# A nanobody interface with a TetR family regulator

The target is a transcriptional regulator of the TetR family, with this sequence: MPDVKHFDPSAVIGAVTQLLWQRGWADTGIADIVDTTGISRSSLYATFGSKQDLCLAALHRYLAEHAAPAFAALENGGRGLPTIAEFFGGLITARCTGPRARWGCLATNLQTNGTPRDEAFRDVLTEHHRRVRDALRTALGSANGLGQLRPDLDLDTAAEHLVLVAQGVNLRSRAGADASTLRSAVAAALNALRRPGDTTDTWPR

The binder is a nanobody of 115 residues, which starts as: QLQLVESGGGLVQAGGSMRLSCAASRNFGYKEMGWHRQAPGKQRELVAKIRFRITDYADSVKGRFTISRDNTKNTVYLQMNSLKVEDTAVYYCAAYIEAFNSQYWGQGTQVTVSS

This is the structural model for those sequences.
């Protein structure tokens, strides 16, 4: 059909983002992209060059739309542990409710479900993880400045620990863990950082 | 870290042709790559951009300039034909990384068009 060549590349990237996020790399073939978009294999290749380039663009779209705003909220929130709790609450809500429930995180999924052997994927995922850690580190710095944290806490190590907790939420939600279980686990992790006697709310809502 | 290195600039007569090259460190097919230019005292302006196999050009260069990419060499080219004195500028290779909302620039290469 010749008129399928008149399509919006940005809309195709969006559709592939949803497909790849839901099914993972191994279960998203070019035929699945054709079926989902209605765009011929030859038109997809003529525009995007390869499945890998299209999927890299999908990963970039995902990170820009879903990760970057969360990192900005962590960095700009200014309330320390409550800001971190809101980050995890939003994460759990996104992973456990709505039309994308149980989809997990596209970035985490690509690392665990047959990531392409492309240095570009590795570079993007490495930088993404650095940005997650840095955003959490910033929020922990705010918590420390507000007197919310245990004395002598190594903030870099605490940030790395919270990255691991976030990845656990991503993995466990995709595997079917319920929101209340994940909220309790996060609350326990945040409470372990809290200064004895501090009453700051650490429940991820 | 993405690194961009331009080459191919220099002096050319009006009406002449020149090709600029930009070597990227790797894997730029999904990345938006482009050429910008800055004449003395002027703001930097977009000249041409490419993403995947899709190209776009500033009105002032349409029909005269062609952007292309060789993914096997990680290189982006700007073929400039029918050059005019007003094309005189420093030409910068650029890359935009959507995930991080980040623009990366090369060092620039001077193009001087003499009458």
């Amino acid at each position: 059909m010749p008129d399928v060549k008149h399509f919006d590349p940005s809309a195709v990237i969006g559709a592939v983002t949803q497909l790849l996020w839901q099914r993972g790399w191994a279960d998203t073939g070019i035929a699945d992209i054709v079926d989902t978009t209605g765009i011929s294999r030859s038109s997809l290749y003529a525009t995007f060059g390869s499945k890998q380039d299209l999927c890299l663009a999908a990963l970039h779209r995902y990170l820009a739309e879903h990760a970057a705003p969360a990192f900005a909220a962590l960095e700009n929130g200014g309330r320390g542990l409550p800001t971190i709790a809101e980050f995890f609450g939003g994460l759990i809500t996104a992973r456990c409710t709505g039309p994308r429930a149980r989809w997990g995180c596209l970035a985490t999924n690509l690392q665990t479900n047959g990531t392409p052997r492309d240095e570009a994927f590795r570079d993007v995922l490495t930088e993404h993880h650095r940005r997650v850690r840095d955003a959490l580190r910033t929020a922990l710095g705010s918590a420390n400045g507000l007197g919310q944290l245990r004395p002598d806490l190594d903030l870099d190590t605490a940030a790395e620990h919270l990255v691991l907790v976030a990845q656990g939420v991503n993995l466990r939600s995709r595997a079917g863990a319920d929101a209340s279980t994940l909220r309790s686990a996060v609350a326990a992790a945040l409470n372990a950082l809290r200064r004895p006697g501090d009453t700051t709310d650490t429940w991820p809502r | 870290q993405l690194q961009l290195v331009e080459s191919g600039g220099g002096l050319v007569q009006a009406g002449g042709s020149m090709r600029l090259s930009c070597a990227a460190s790797r894997n730029f097919g999904y990345k938006e790559m482009g050429w910008h230019r800055q004449a003395p005292g002027k703001q930097r302006e977009l000249v041409a951009k490419i993403r995947f196999r899709i190209t776009d050009y500033a009105d002032s260069v349409k029909g005269r300039f062609t952007i292309s990419r060789d993914n096997t060499k990680n290189t982006v080219y700007l073929q400039m034909n029918s050059l005019k004195v007003e094309d005189t500028a420093v030409y910068y290779c650029a890359a935009y990384i959507e995930a991080f909302n980040s623009q990366y620039w090369g060092q620039g290469t001077q193009v001087t068009v003499s009458s």

The target's site is largely helical. It combines hydrophobic residues (Ile13, Phe48, Ala57, Leu63, Val124) with His60, the acidic Asp53, Glu119, Asp123 and Glu127, and the basic Arg61 and Arg131. Numbering is sequential along each chain and follows no antibody scheme. However plausible, the structures and binding effects described here are computed, not measured.

## The CDR3 contacts

The first step puts tyrosine in place of Glu98 and threonine in place of Ala99, and is predicted to leave the binder far less able to bind. Glu98 forms a salt bridge with target Arg61, while Ala99 lies against target His60 and Leu63, its backbone hydrogen-bonded to the histidine. The variant cannot be placed reliably, so lost charge pairing and crowding are only possible explanations. The starting design remains the running best.

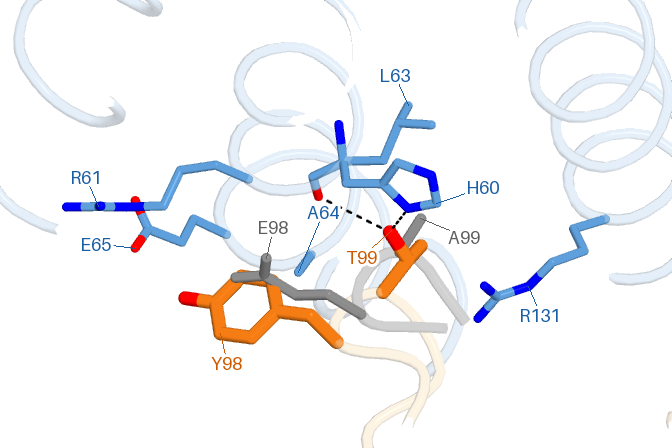
Tyr98 and Thr99 (orange) replace Glu98 and Ala99 (gray) near target His60, Arg61 and Leu63 (blue). Only one of the repeated predictions is pictured each time, with dashes for its possible hydrogen bonds; only those that persist from model to model count as bonds in the text.

With valine in place of Phe100, we would expect binding to be far weaker than the running best's. The ring rests on target Glu127 and Arg131, and no dependable pose emerges without it. A short, branched side chain probably cannot cover these long residues as a flat ring does.

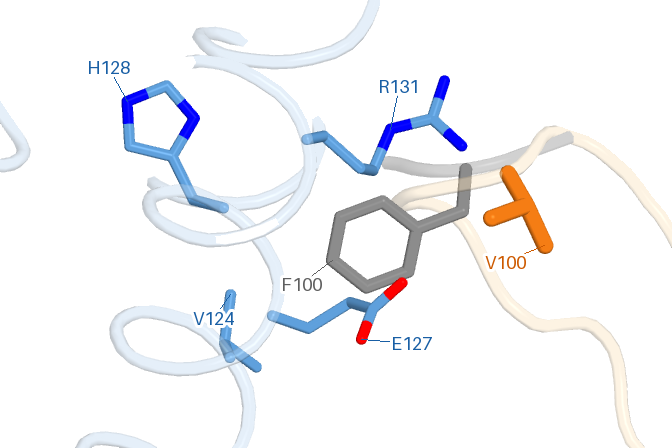
Valine in place of Phe100, laid onto the earlier pose, with target Val124, Glu127, His128 and Arg131.

## Binder Tyr30 and the CDR2 arginines

Asparagine in place of Tyr30, in CDR1, with leucine in place of Ala99, is predicted to strongly disfavor complex formation. Tyr30 spreads across target Asp53, Leu56, His60 and Ala120. Asparagine offers less surface and leucine demands more room than alanine, but the variant's position is too uncertain to tell which matters.

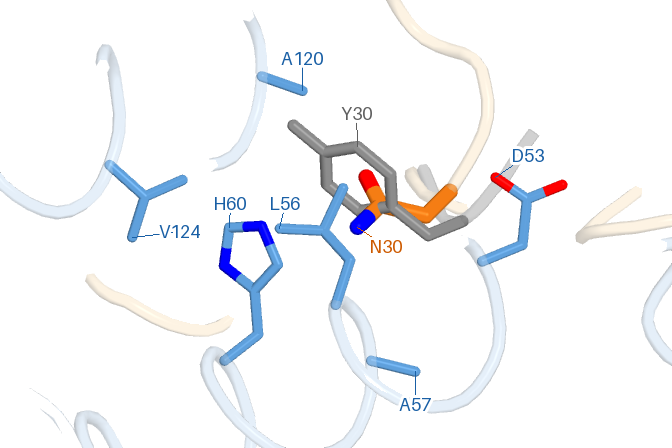
Asparagine in place of Tyr30, with target Asp53, Leu56, His60 and Ala120.

With glycine in place of Tyr30, tryptophan in place of Arg53 and leucine in place of Phe100, the modelled hold on the target is far looser. Binder Arg53, in CDR2, hydrogen-bonds to the backbone of target Tyr45 and Thr47. This step alters it while removing rings from both other loops, and yields no trustworthy pose from which to apportion the loss.

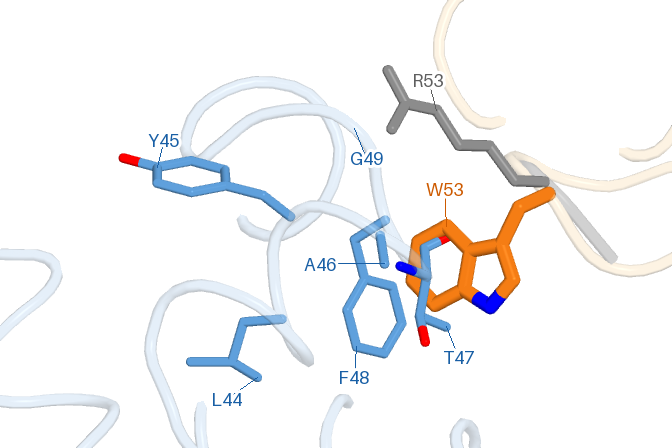
Tryptophan in place of Arg53, laid onto the earlier pose, with target Tyr45, Thr47 and Gly49.

With phenylalanine in place of Tyr30, glycine in place of Arg53 and serine in place of Asn101, the complex is predicted to stay about as stable as before. The binder shifts: positions 30 and 53 lose steady contact, Arg26 loses its salt bridge to target Glu119, and Ser101 only grazes target Ala68. Binder Phe28 may compensate, gaining a backbone hydrogen bond to target His60 and packing against Asp123 and Val124. The variant is not retained.

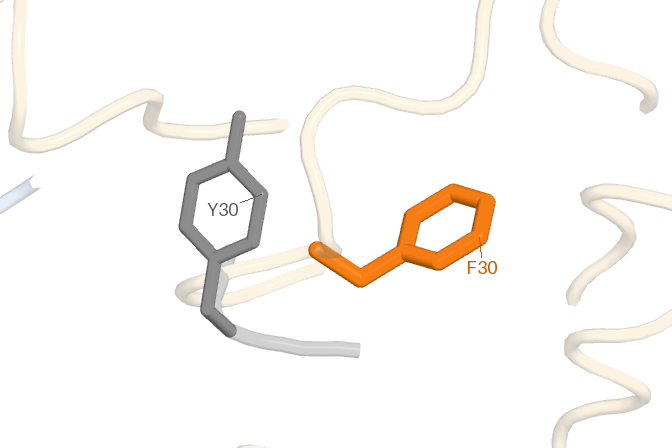
Phenylalanine in place of Tyr30, with the old binder laid onto the new pose and no target residue close enough to draw.

The form with leucine in place of Arg51 and histidine in place of Ile97 is expected to grip far less tightly. Arg51 sits near the like-charged target Arg61, and Ile97, in CDR3, just brushes target His60. Relieving repulsion might seem helpful, yet no reliable pose results, and the contacts do not explain the loss.

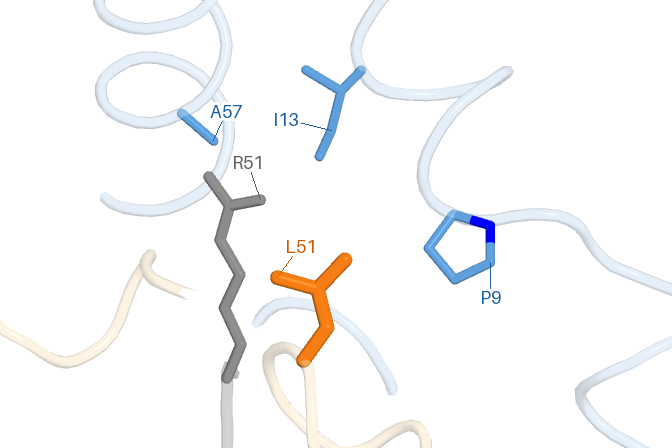
Leucine in place of Arg51, with target Pro9, Ile13 and Ala57.

## Aromatic contacts across the loops

Tyrosine in place of Phe100 is predicted to leave the binder better able to bind. The ring stays against target Arg131 but leaves Glu127, and binder Ala99 loses its hydrogen bond to target His60. Meanwhile binder Arg26 and Tyr30 gain packing on target Asp123 and Ala57, respectively, so the benefit may be indirect. This variant becomes the running best.

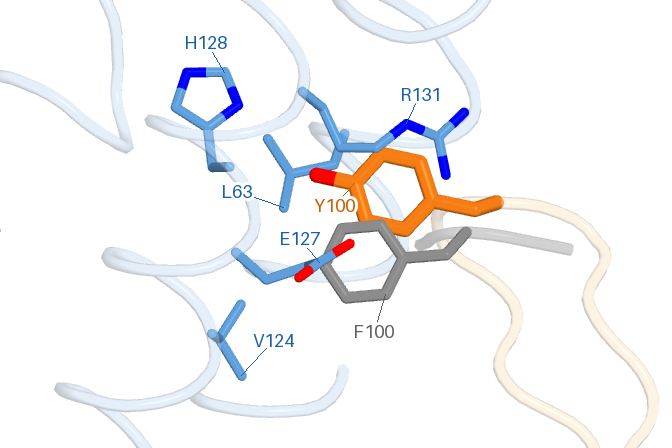
Tyrosine in place of Phe100, with target Val124, Glu127 and Arg131.

For lysine in place of Tyr30 with tyrosine in place of Phe52, we would expect weaker binding than the running best's. Lys30 trades packing on target Leu56, Ala57 and His60 for a salt bridge with Asp53, while Tyr52 keeps the ring against target Ile13, Phe48 and Ala57. The pose shifts, bringing new CDR1 backbone hydrogen bonds but separating binder Arg26 from target Glu119. A hydroxyl may suit the hydrophobic patch poorly, though this step does not isolate it.

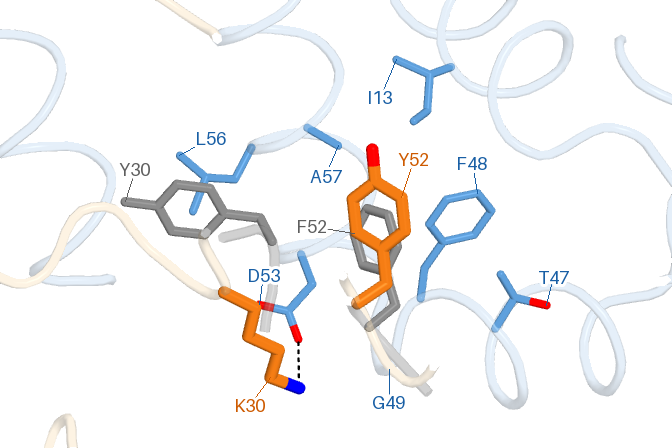
Lysine in place of Tyr30 and tyrosine in place of Phe52, with target Ile13, Phe48, Asp53 and Ala57.

Lysine in place of Gly29, leucine in place of Tyr30 and glutamine in place of Arg53 seem, as modelled, to disfavor complex formation. Lys29 pairs with target Asp53 and Asp118, Leu30 touches target Asp53 and Leu56, and Gln53 preserves the backbone bond to target Thr47. Binder Arg26, however, loses its salt bridges to target Glu119 and Asp123, which may offset the new pairing.

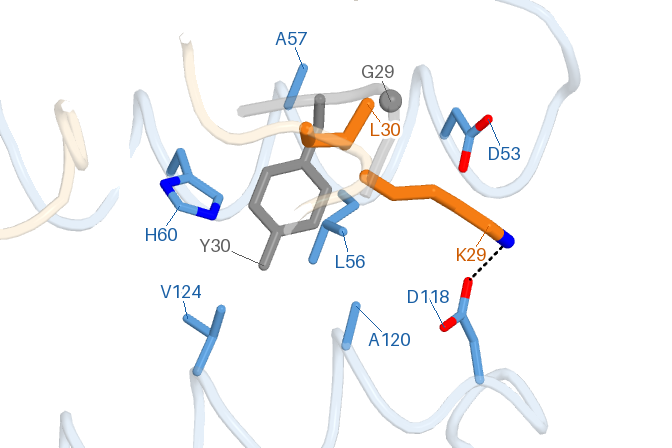
Lysine in place of Gly29 and leucine in place of Tyr30, with target Asp53, Leu56 and Asp118.

With isoleucine in place of Phe52, lysine in place of Ile54 and leucine in place of Tyr100, the computed hold is far looser than the running best's. The step removes rings from CDR2 and CDR3 and puts a charge where Ile54 meets target Pro9 and Thr47. Any of these could account for the lack of a well-defined pose.

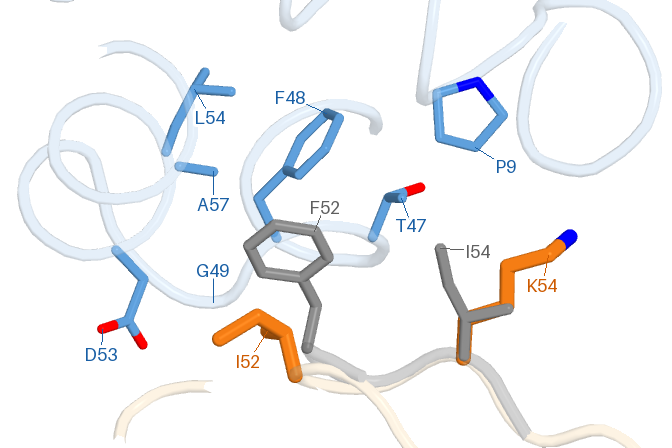
Isoleucine in place of Phe52 and lysine in place of Ile54, laid onto the earlier pose, with target Pro9, Thr47, Phe48 and Ala57.

## The target helix from Asp123 to Arg131

Owing to tyrosine in place of Phe28, lysine in place of Tyr30 and valine in place of Lys31, the complex is predicted to strengthen greatly. Whereas Phe28 touches target Ala120, Tyr28 lies along Asp123, Val124 and Glu127 and bonds through its backbone to His60. Lys30 pairs with target Asp53, and Val31 scarcely reaches target His60. Binder Arg26 gives up its salt bridges, but Asn27 and Ala99 gain backbone hydrogen bonds to target Asp123 and His60, respectively. Since Lys30 also appears in an earlier losing variant, its salt bridge alone is an unlikely explanation. All three substitutions are carried forward.

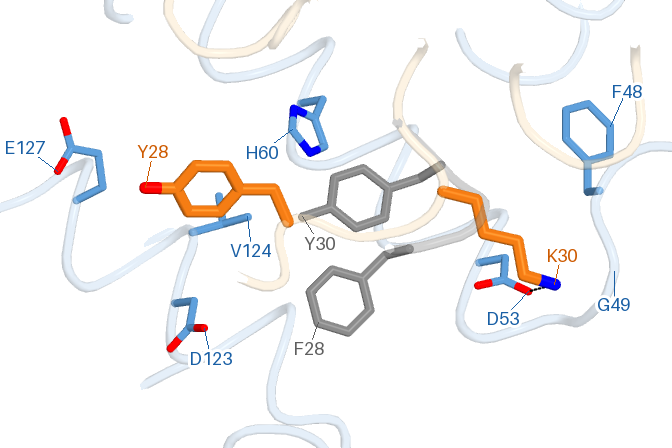
Tyrosine in place of Phe28 and lysine in place of Tyr30, with target Asp53, His60, Asp123, Val124 and Glu127.

The form with tyrosine in place of Lys30, phenylalanine in place of Tyr100 and arginine in place of Ser102 is predicted to grip far less tightly. Position 30 still touches target Asp53 but loses the salt bridge, and position 100 keeps its packing but loses a hydrogen bond to the backbone of target Val124. Arg102 finds no steady partner, and binder Tyr104 releases its hydrogen bond to target Arg131, perhaps because of the added positive charge nearby.

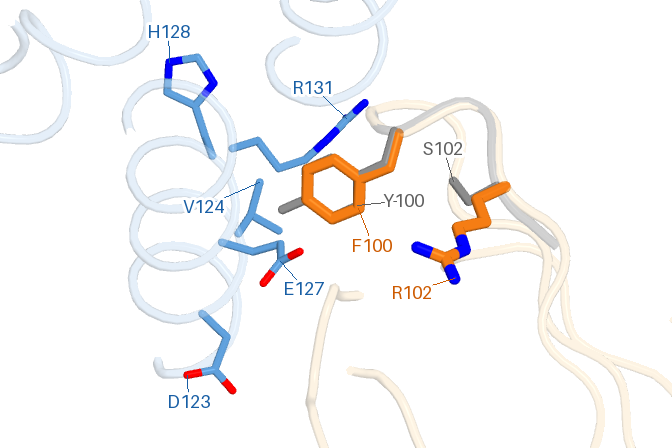
Phenylalanine in place of Tyr100 and arginine in place of Ser102, with target Val124, Glu127 and Arg131.

Leucine in place of Arg53 with phenylalanine in place of Tyr100 is expected to leave the binder better able to bind. Leu53 gives up the hydrogen bond to target Tyr45, but keeps the backbone bond to Thr47 and packs against Thr47 and Gly49. Phe100 exchanges its predecessor's hydrogen bond for broader packing across target Val124, Glu127, His128 and Arg131. Neither can be credited alone, though phenylalanine now looks an unlikely sole cause of the previous loss. Both enter the running best.

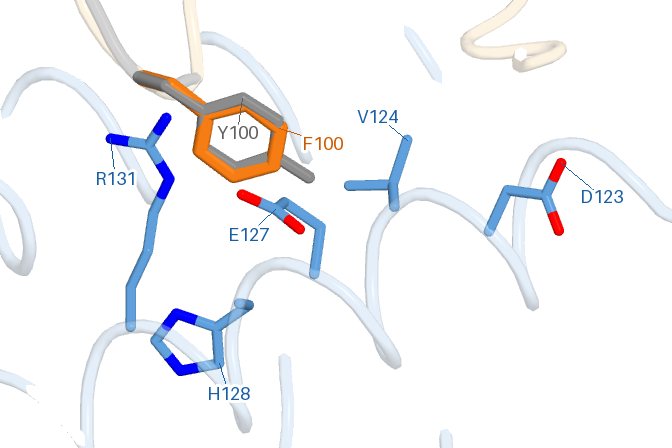
Phenylalanine in place of Tyr100, with target Val124, Glu127, His128 and Arg131.

## Around target His60

For tyrosine in place of Ala99, we would expect weaker binding than the running best's. The ring reaches target Phe71, His128 and Arg131 and hydrogen-bonds to His128, but the backbone bond to His60 disappears. Binder Asn27, Tyr28 and Leu53 also lose contacts, suggesting that bulk here unsettles the other loops.

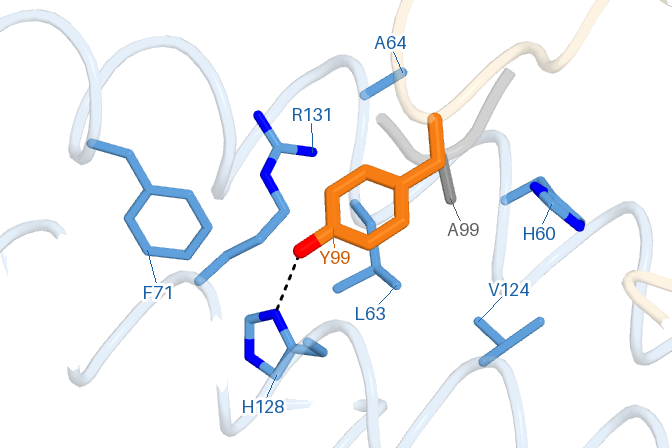
Tyrosine in place of Ala99, with target His60, Leu63, Phe71 and His128.

Leucine in place of both Phe52 and Ala99 is predicted to strongly disfavor complex formation. Leu52 retains target Ile13 but loses Phe48 and Ala57. Leu99 reaches target Val124, and its backbone bond moves from His60 to Arg131, which no longer bonds to binder Tyr104. Too little coverage at one position and too much bulk at the other may both contribute.

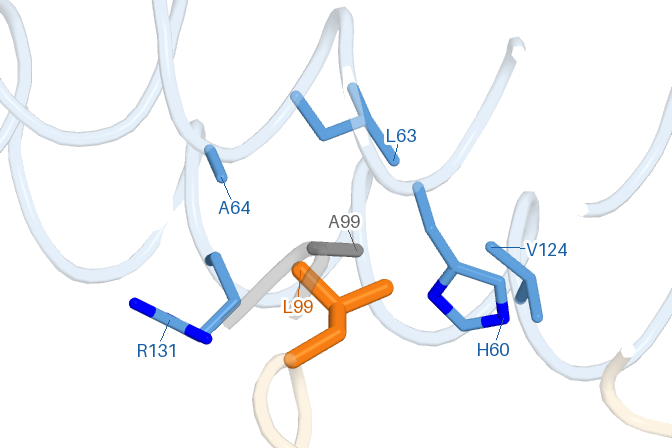
Leucine in place of Ala99, with target His60, Leu63, Val124 and Arg131.

With tyrosine in place of Arg26 and threonine in place of Glu98, the modelled hold is far looser. Arg26 now only skims target Asp123, whereas Glu98 lies against target His60 and pairs with Arg61. Loss of that salt bridge is the likelier cause, but the variant has no credible pose to confirm it.

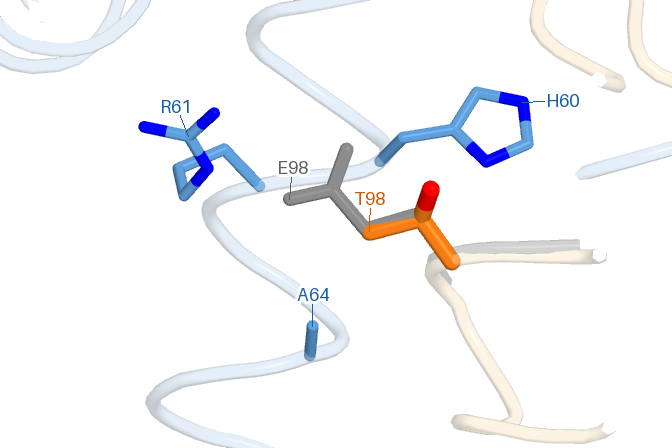
Threonine in place of Glu98, laid onto the earlier pose, with target His60, Arg61 and Ala64.

Owing to lysine in place of Tyr28, the complex is predicted to weaken greatly. Despite the nearby acids, lysine makes no lasting contact where the ring covered target Asp123, Val124 and Glu127. Binder Asn27 also parts from target Ala120 and Asp123, and new contacts by binder Ile54 and Ser102 do not compensate. This surface appears to reward ring packing over opposite charge.

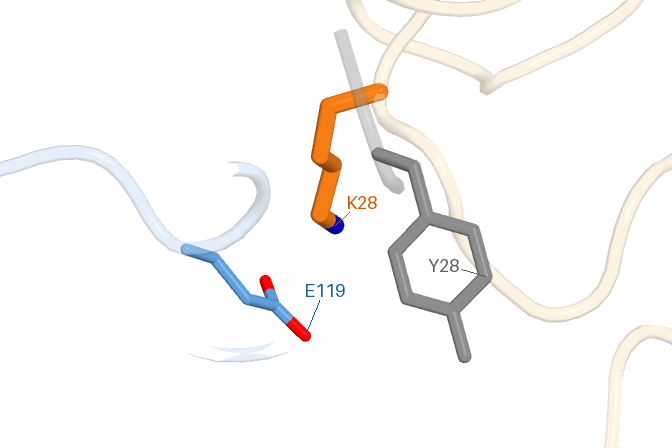
Lysine in place of Tyr28, with the old binder laid onto the new pose and target Glu119 drawn.

## The whole interface

The overall best design carries Tyr28, Lys30, Val31 and Leu53, with position 100 back at phenylalanine. Its interface is confidently modelled, and it is predicted to bind far better than the start.

Its sequence is: QLQLVESGGGLVQAGGSMRLSCAASRNYGKVEMGWHRQAPGKQRELVAKIRFLITDYADSVKGRFTISRDNTKNTVYLQMNSLKVEDTAVYYCAAYIEAFNSQYWGQGTQVTVSS

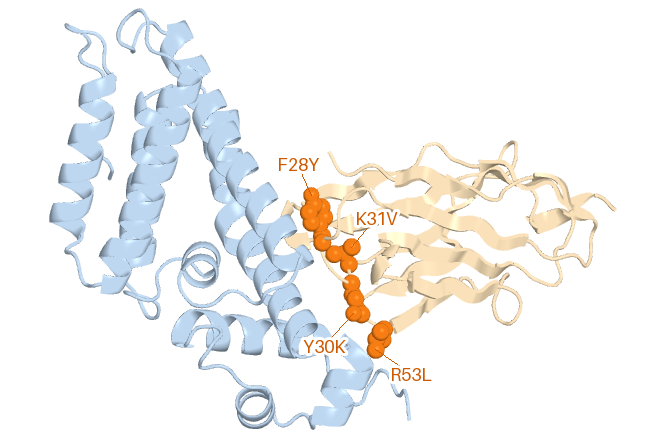
The final complex, with the target pale blue, the binder pale orange and side chains that differ from the start as orange spheres.

The predictions favor an aromatic side chain in each binder loop: Tyr28 along target Asp123, Val124 and Glu127, Phe52 on target Ile13, Phe48 and Ala57, and phenylalanine or tyrosine at 100 against target Arg131. They also favor a small residue at 99, whose backbone can bond to target His60. Binder Glu98 paired with target Arg61, Lys30 paired with target Asp53, and Leu53 against target Thr47 complete the preferred interface, although none is tested alone.

The predictions argue most directly against valine at binder position 100, lysine at 28 and bulk at 99, and more tentatively against replacing Phe52 or Glu98. Added contacts or salt bridges are not enough in themselves, and must be weighed against what the other loops lose.